# Fitting a Helical Binder to a Small, Greasy, Charged Surface

How does a binder hold a surface that offers small alanine side chains, a proline, and charged groups of both signs close together? Greasy side chains need a snug fit, yet any charge placed nearby must face the right partner. That is the problem this site poses.

The target is an Hpt domain-containing protein from Pelagovum pacificum; the sequence shown may be one domain of it. Hpt domains typically pass phosphate groups along bacterial signalling chains. Everything said here about structures and outcomes is computed, and nothing has been checked at the bench.

Target sequence: MRPMTPDPTPTFDARDVPSTITPSEPSEYDRGVIRQLWLDHGDTGAERQICRTITALEGALAGADRAIADGRLAEVSTYARQISRLGASIGFRSVARIAPMVEETAIRRDPAAVASTLARLTRHCDRSIYEIWDISGT

Starting design: SREEDEERVEILAESIESAEEGLARIREEMVEVAEEIAELQELAASGDSSEDDEEAYQQAVYKLEELKEDAQAVPKAIDQLSKNKDETEERMR

The two are predicted to dock like this:
């Protein structure tokens, strides 16, 4: 048994718990979609398609951030729908799952929820982008 | 136009207020989760912690980490909304 960490108290300026707890949250990939990209396009073609899609994802996330800053929540919902489609097309399951949550909060006109769910979506996109090359069998 | 800018300022002000209320709720939830973590730590320290309690502790710590990220994101949005509101007000002068 491991002792609980000495810093579990979670105020904004409090010491935090760290080290030994890793949420079991692997990036969710649709390996069938990823394999199909390689079957359809070959190594170079699949890598090119993934890179293109990642660039589009990053652009849409940046657009959503600007839309939140302007209070233009209808635009956020449009970007979220685009992000969902793009993520699904390259097997980013968590992106495809979370993006509709961003859209729903934008429809509700809840700026705190939009900001927090978009930040969550961004973290999942970044993680998926970072890890995709390990999953591809490279 | 000036009327469009006035409407814009109202929209931004409402968004800021709503986001501030949401942030307060996030922070209240953080306090509640922190209290749960402290209780579970006390059970572990006294030797009374069950396997279910250890699992609850791990879930609470994970939840708190998510809330911390939320609490960081909302102020950034508020800052951007405020900048846009200030710029719009400056144009109206």
């Amino acid at each position: 048994m491991r002792p609980m960490t000495p810093d579990p108290t979670p105020t904004f300026d409090a010491r935090d718990v760290p080290s030994t707890i890793t949420p079991s949250e692997p990036s969710e990939y649709d390996r069938g979609v990823i394999r199909q990209l390689w079957l359809d396009h070959g190594d170079t073609g699949a890598e090119r398609q993934i890179c293109r899609t990642i660039t589009a994802l990053e652009g849409a996330l940046a657009g959503a951030d600007r839309a939140i800053a302007d209070g233009r929540l209808a635009e956020v919902s449009t970007y979220a729908r685009q992000i969902s489609r793009l993520g699904a097309s390259i097997g980013f399951r968590s992106v495809a799952r979370i993006a509709p949550m961003v859209e729903e909060t934008a429809i509700r006109r809840d700026p705190a929820a939009v900001a927090s769910t978009l930040a969550r979506l961004t973290r999942h996109c970044d993680r998926s982008i970072y890890e995709i090359w390990d999953i591809s069998g490279t | 136009s000036r009327e469009e800018d006035e409407e814009r300022v109202e929209i931004l002000a409402e968004s800021i207020e709503s986001a501030e209320e949401g942030l307060a709720r996030i922070r209240e939830e953080m306090v509640e989760v922190a209290e749960e973590i402290a209780e579970l730590q006390e059970l572990a320290a006294s030797g009374d912690s069950s396997e279910d309690d250890e699992e609850a502790y791990q879930q609470a710590v994970y939840k708190l980490e998510e809330l911390k990220e939320d609490a960081q994101a909302v102020p950034k949005a508020i800052d951007q909304l405020s900048k846009n509101k200030d710029e719009t007000e400056e144009r109206m002068r």

The binder is a minibinder that meets the target through two helices. On helix 1, R8 pairs with the target's D70 and S18 rests against the target's P111. On helix 2, E66 and E69 form salt bridges with the target's R120 and R123, D70 sits against S116, V74 against A112, and Q80 and L81 against A69. Both chains have a D70, so each mention says whose it is. Each round edits the working design, the best version so far.

## 1. Positions 64 and 70

Problem: Both edits fall on helix 2: L to I at position 64, and D to K at position 70. The first keeps a greasy side chain, while the second turns an acid into a base. Can this stretch of helix accept the reversed charge?

Solution: The modelled interaction gets much weaker, and the working design stays as it was. The binder's D70 had packed against the target's S116, while L64 had no steady contact. With both edits in, the model finds no dependable placement. Lysine probably suits this area poorly because the target's R120 and R123 are also positive, but the pair was not separated.

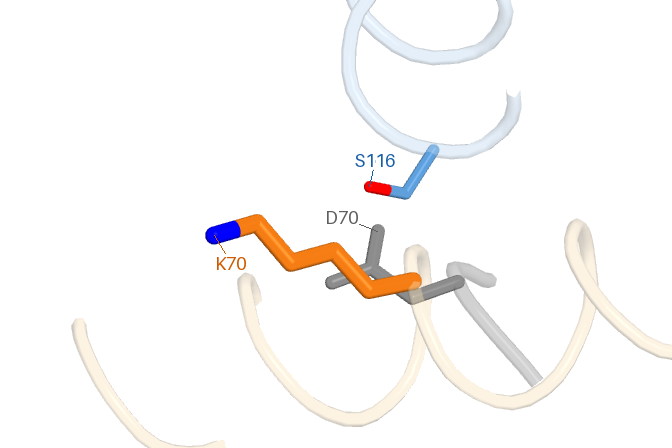
Edit D to K at position 70, with the old side chain in gray, the new one in orange and the target's S116 in blue. Throughout, dashed lines are the polar contacts of just the one model drawn; the text follows the consensus of the predictions, so the two can differ.

## 2. Position 74

Problem: V to N at position 74 trades a greasy side chain on helix 2 for a polar one of similar size. Does polarity matter here if size barely changes?

Solution: It seems to matter a great deal: the modelled interaction gets much weaker, and valine stays. V74 had packed against the target's A112, and with asparagine the placement is no longer reliable. A likely reason is that a polar amide gains little beside alanine's greasy methyl group.

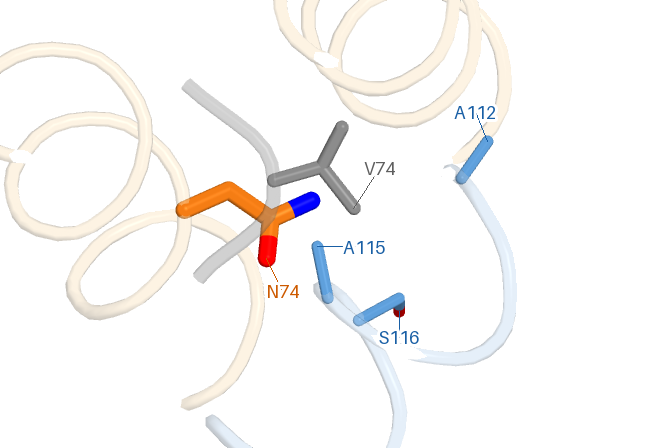
Edit V to N at position 74, shown with the target's A112, A115 and S116.

## 3. Positions 15 and 44

Problem: Two edits land on helix 1. S to M at position 15 swaps a small polar side chain for a long greasy one, and A to S at position 44 adds a hydroxyl. What might a longer reach bring?

Solution: The modelled interaction gets much stronger, and both edits join the working design. S15 had only grazed the target's G71 and P111; M15 lies firmly against both, and against L73 too. Position 44 has no steady contact before or after. The pose shifts, and L12 loses its packing on the target's D70. The added greasy surface of M15 is the likelier source of the gain, though the edits were not tried apart.

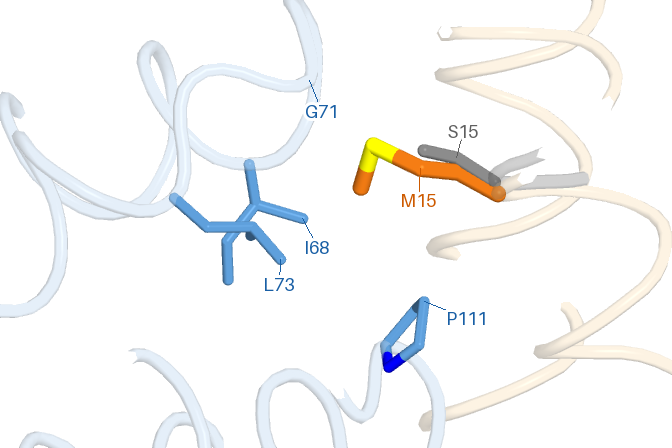
Edit S to M at position 15, shown with the target's I68, G71, L73 and P111.

## 4. Positions 39 and 50

Problem: E to G at position 39 removes a charged side chain from helix 1, and S to T at position 50 adds a methyl group in a loop. Do edits like these register at the interface?

Solution: The modelled interaction stays about the same, so neither edit is carried forward. Neither position has a steady target contact, before or after. The pose moves somewhat, but with no contact to gain or lose at either site, a flat result is unsurprising.

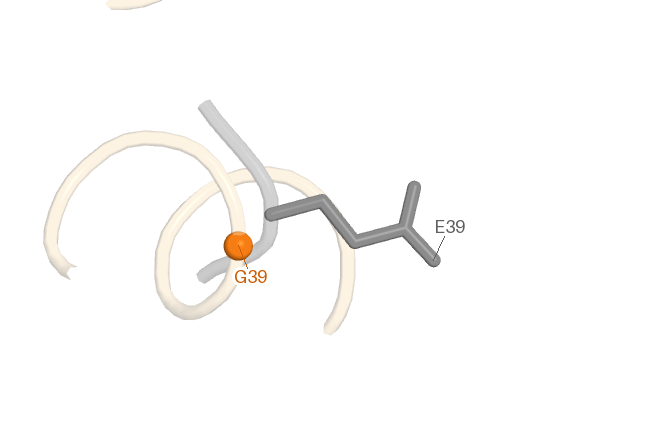
Edit E to G at position 39, where no target residue is close enough to be drawn.

## 5. Position 77

Problem: A to V at position 77 makes a small greasy side chain on helix 2 somewhat larger. Is there room for it?

Solution: There appears to be: the modelled interaction gets stronger, and V77 joins the working design. A77 had only brushed the target's A115, whereas V77 packs against both A115 and I68. The extra greasy surface plausibly accounts for the gain, since this edit was made alone.

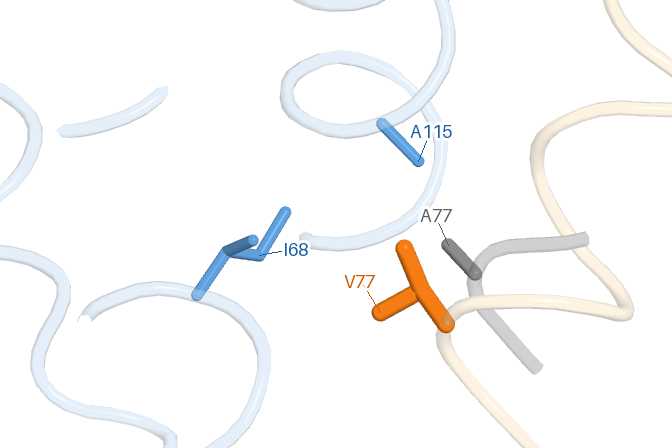
Edit A to V at position 77, shown with the target's I68 and A115.

## 6. Positions 8 and 81

Problem: R to D at position 8, on helix 1, reverses a charge. L to R at position 81, on helix 2, puts a charge where a greasy side chain was. How does the site respond to both?

Solution: The modelled interaction gets much weaker, and the working design keeps R8 and L81. R8 had made a hydrogen bond to the backbone of the target's D70, with the target's R72 close by, and L81 had packed against A69. No trustworthy placement survives. An aspartate at position 8 would probably be repelled by the target's D70, but the two edits cannot be judged separately.

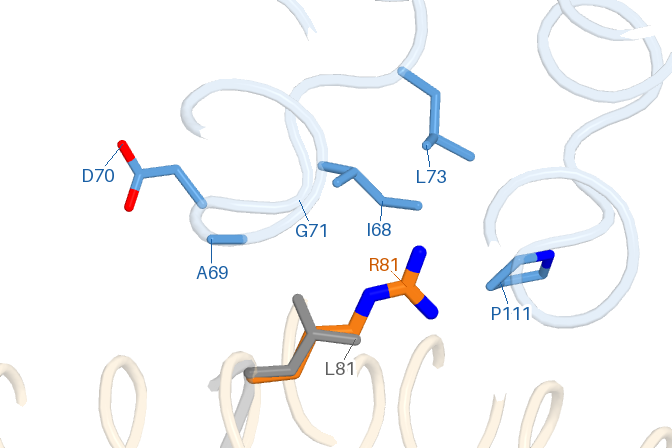
Edit L to R at position 81, laid onto the earlier design's pose, with the target's I68, A69, D70, G71, L73 and P111.

## 7. Positions 62 and 81

Problem: Helix 2 takes both edits: Y to Q at position 62 and L to Y at position 81. One removes an aromatic ring and the other introduces one. Can a ring replace leucine's compact greasy shape?

Solution: Not in this pairing. The modelled interaction gets much weaker, and both edits are dropped. L81 had packed against the target's A69, but Y81 makes only glancing contact with A69 and I68, and the pose shifts. Position 62 has no steady contact in either version. The bulkier, partly polar tyrosine may fit less closely, although Y62Q could also contribute.

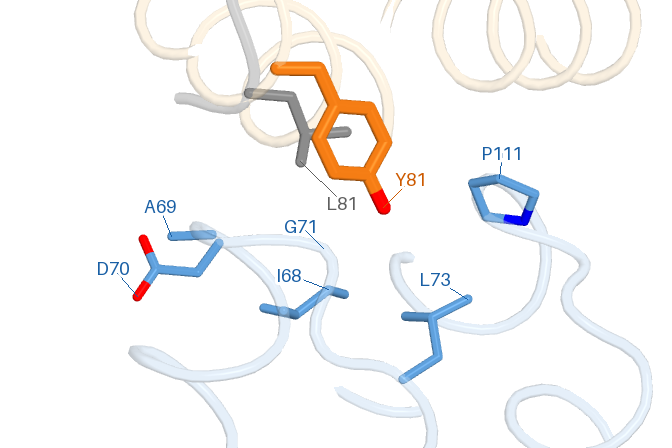
Edit L to Y at position 81, shown with the target's I68, A69, D70, G71, L73 and P111.

## 8. Position 74

Problem: V to F at position 74 keeps the side chain greasy but makes it much larger. If grease is welcome here, is more of it better?

Solution: The modelled interaction gets much weaker, and valine stays again. V74's packing against the target's A112 gives way to a model with no settled pose. The phenylalanine ring is probably too bulky for this spot. Together with the failed asparagine, this suggests that both size and greasiness count.

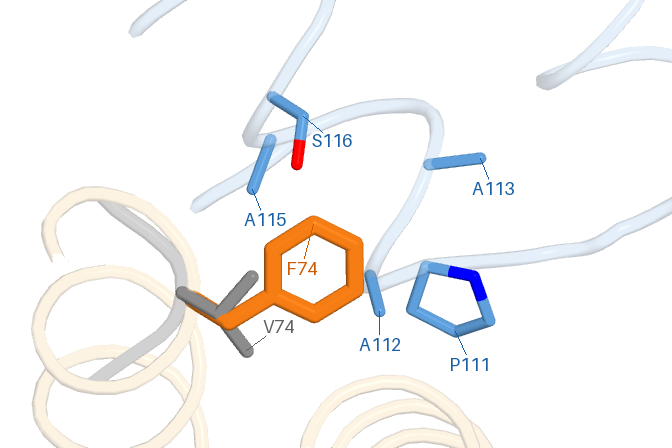
Edit V to F at position 74, laid onto the earlier design's pose, with the target's P111, A112, A113, A115 and S116.

## 9. Position 19

Problem: A to G at position 19 removes a single methyl group from helix 1. Can so small a change matter?

Solution: In the model it matters greatly: the interaction gets much weaker, and A19 is kept. Yet alanine and glycine both make the same light touches on the target's P111 and A112. The pose shifts, but the contacts do not explain so large a drop. Glycine tends to loosen helices, which is one possible cause.

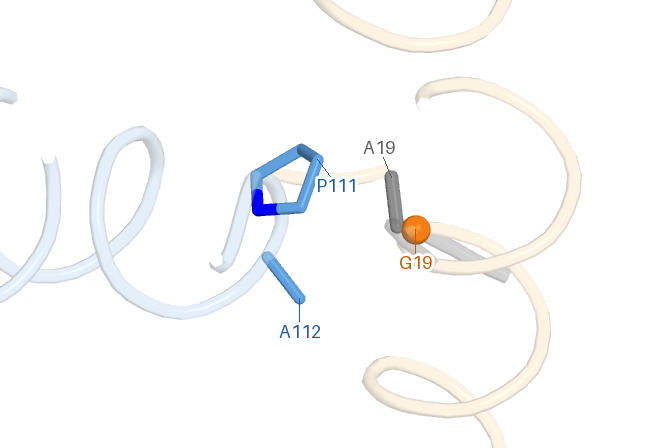
Edit A to G at position 19, with the old binder laid onto the new pose and the target's P111 and A112.

## 10. Position 77

Problem: V to I at position 77 adds one more carbon where valine now sits. Does the site want still more greasy surface?

Solution: Apparently not, as the modelled interaction gets weaker and V77 stays. Both side chains pack against the target's I68 and A115, so the contacts alone do not show why. The pose shifts, which may mean that the extra carbon crowds the interface.

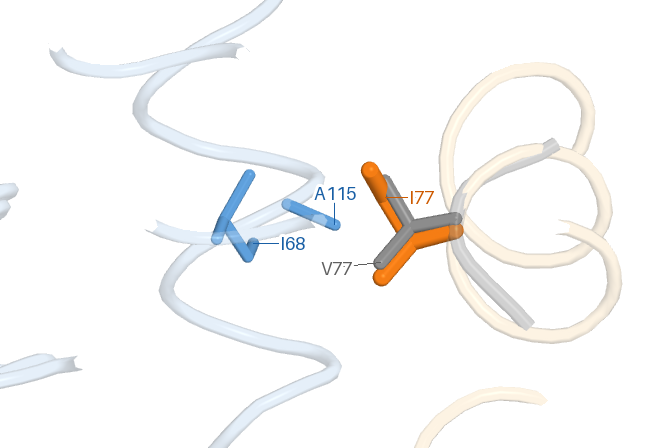
Edit V to I at position 77, with the old binder laid onto the new pose and the target's I68 and A115.

## 11. Position 12

Problem: L to S at position 12 replaces a greasy side chain on helix 1 with a small polar one. How much does that leucine contribute?

Solution: Little, by this prediction: the modelled interaction stays about the same, and L12 is retained. L12 only skims the target's D70 and G71, and S12 still skims D70. R8 also loses its hydrogen bond to the backbone of the target's D70, without a visible penalty. Such light contact leaves leucine little to lose.

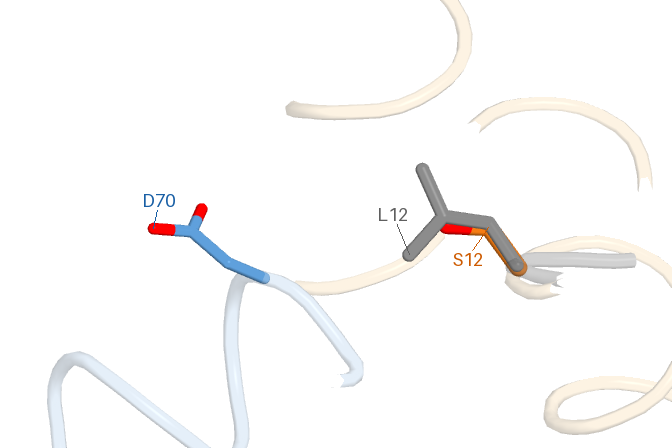
Edit L to S at position 12, with the old binder laid onto the new pose and the target's D70.

## 12. Positions 19 and 80

Problem: A to K at position 19 puts a long, charged side chain on helix 1, and Q to H at position 80 puts a ring on helix 2. Can the interface make room?

Solution: The modelled interaction gets much weaker, and neither edit is kept. A19 had lightly touched the target's P111 and A112, and Q80 had packed against A69; now the model commits to no pose. Lysine's length and charge look ill suited to a place beside proline and alanine, but the histidine may share the blame.

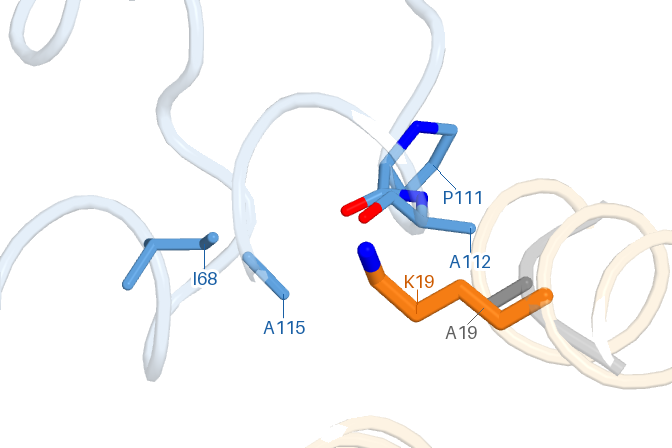
Edit A to K at position 19, laid onto the earlier design's pose, with the target's I68, P111, A112 and A115.

## 13. Positions 8 and 81

Problem: R to T at position 8 removes a positive charge from helix 1, and L to Y at position 81 brings tyrosine back to helix 2, this time with a different companion. Does the new pairing change the picture?

Solution: The modelled interaction gets much weaker, and R8 and L81 remain. R8's hydrogen bond to the backbone of the target's D70 and L81's packing on A69 both disappear along with any dependable pose. Threonine cannot offer the positive charge that suits an acidic neighbour, which may contribute, but the effects stay tangled.

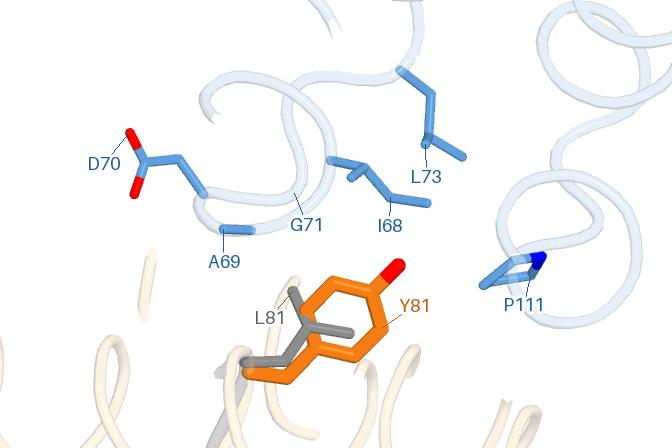
Edit L to Y at position 81, laid onto the earlier design's pose, with the target's I68, A69, D70, G71, L73 and P111.

## 14. Positions 18 and 81

Problem: Tryptophan, the largest side chain, arrives twice: S to W at position 18 on helix 1, and L to W at position 81 on helix 2. Do two big aromatic surfaces improve the grip?

Solution: The modelled interaction gets weaker, and both edits are set aside. W18 packs against the target's P111, as S18 did. W81 gains contacts, packing on I68, A69 and P111 and hydrogen bonding to the backbone of I68. Meanwhile the pose shifts and R8 loses its hydrogen bond to the backbone of the target's D70. The added bulk may disturb the wider fit, so more local contact does not guarantee a better prediction.

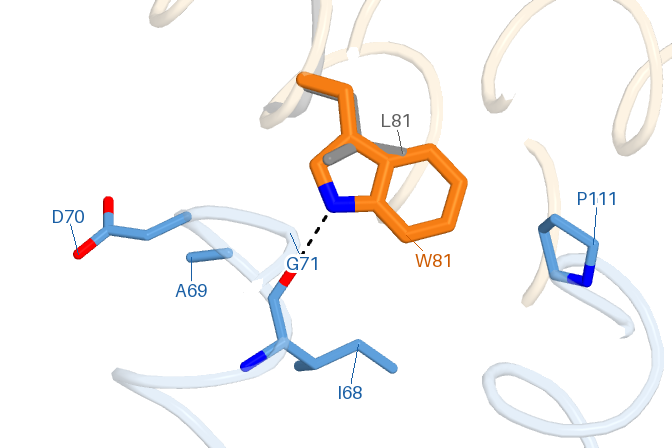
Edit L to W at position 81, with the old binder laid onto the new pose and the target's I68, A69, D70, G71 and P111.

## 15. Positions 62 and 80

Problem: On helix 2, Y to E at position 62 introduces a negative charge, while Q to N at position 80 shortens a side chain but keeps its amide. Is either change noticeable?

Solution: Together they are: the modelled interaction gets weaker, and Y62 and Q80 stay. Yet position 62 has no steady target contact either way, and both Q80 and N80 pack against the target's A69. The contacts leave this loss unexplained, and the pair does not show which edit matters.

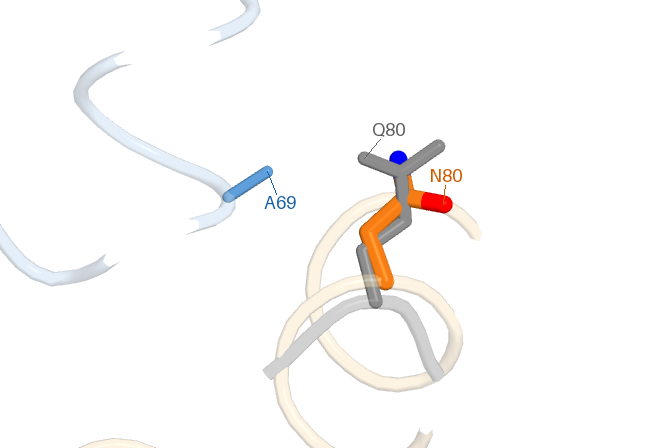
Edit Q to N at position 80, shown with the target's A69.

## 16. Positions 15 and 69

Problem: M to I at position 15 gives helix 1 a shorter, branched greasy side chain. E to M at position 69 replaces an acid on helix 2 with a greasy side chain, although a target arginine lies opposite. What is the net effect?

Solution: The modelled interaction gets stronger, and both edits enter the working design. I15 keeps M15's packing on the target's G71 and P111 but loses L73. M69 still packs on R123, without E69's salt bridge. A19 now packs more firmly on P111. The gain despite a lost salt bridge suggests that greasy contact can compensate here, but how the two edits share the credit is unknown.

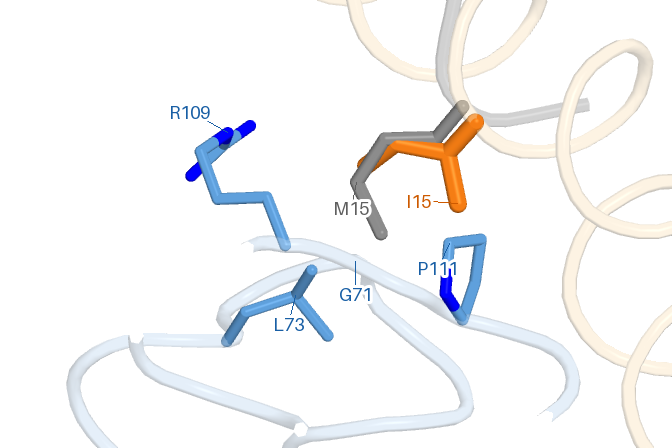
Edit M to I at position 15, shown with the target's G71, L73, R109 and P111.

## 17. Position 70

Problem: D to P at position 70 puts proline within helix 2 and removes a negative charge. Can the helix carry it and still present its neighbours properly?

Solution: The modelled interaction gets much weaker, and the binder's D70 stays. P70 still packs on the target's S116, and L12 gains packing on the target's D70. However, E66 loses its salt bridge with R120, and Q80 loses its packing on A69. Proline fits poorly inside a helix, which probably disturbs these neighbours.

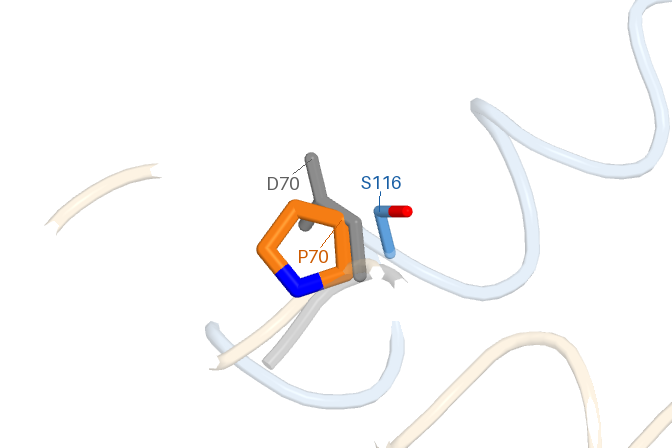
Edit D to P at position 70, shown with the target's S116.

## The best design

The best design overall is the one from round 16. It carries S to I at position 15, A to S at position 44, E to M at position 69 and A to V at position 77, and its predicted interaction is much stronger than the starting design's.

Final design: SREEDEERVEILAEIIESAEEGLARIREEMVEVAEEIAELQELSASGDSSEDDEEAYQQAVYKLEELKMDAQAVPKVIDQLSKNKDETEERMR

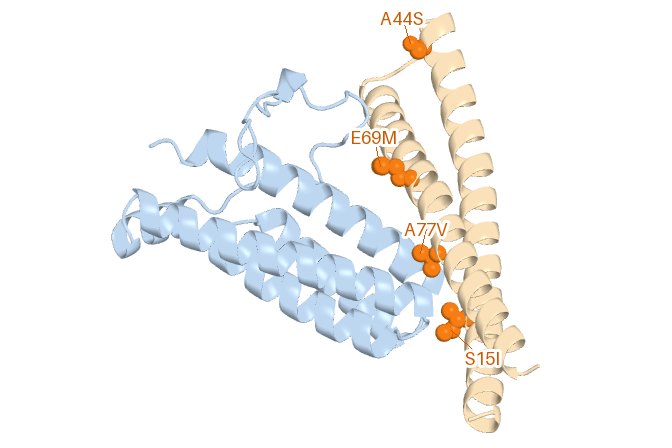
The whole final complex, with the target in pale blue, the binder in pale orange and the side chains that differ from the start as orange spheres.

## What this target wants from a binder

The predictions favor close-fitting greasy side chains of moderate size. The clearest evidence comes from edits made alone. Position 77 prefers valine to both alanine and isoleucine beside the target's I68 and A115. Position 74 also wants valine against A112, since asparagine and phenylalanine both fail. Position 19 wants alanine near P111: glycine fails alone, and lysine fails in a pair.

Position 15 favors a greasy side chain against G71 and P111. Methionine and isoleucine both arrived in successful pairs, so the choice between them is open. Position 81 seems to want leucine against A69; arginine, tyrosine and tryptophan all came with weaker predictions, but never alone. Glutamine at position 80 also looks safest, with the same caution.

Charge needs care. The binder's D70 is worth keeping, as proline fails alone and lysine fails in a pair. E66 pairs with the target's R120 but was never edited. At position 69, methionine can replace glutamate, at least alongside isoleucine at position 15. Arginine at position 8 suits the target's acidic D70, yet its hydrogen bond can vanish without a predicted cost, so its importance is uncertain.

Position 12 tolerates serine, and positions 39 and 50 tolerate their joint edits. What the predictions advise against is oversized or polar side chains at position 74, proline within helix 2, and the assumption that more contacts always mean stronger binding.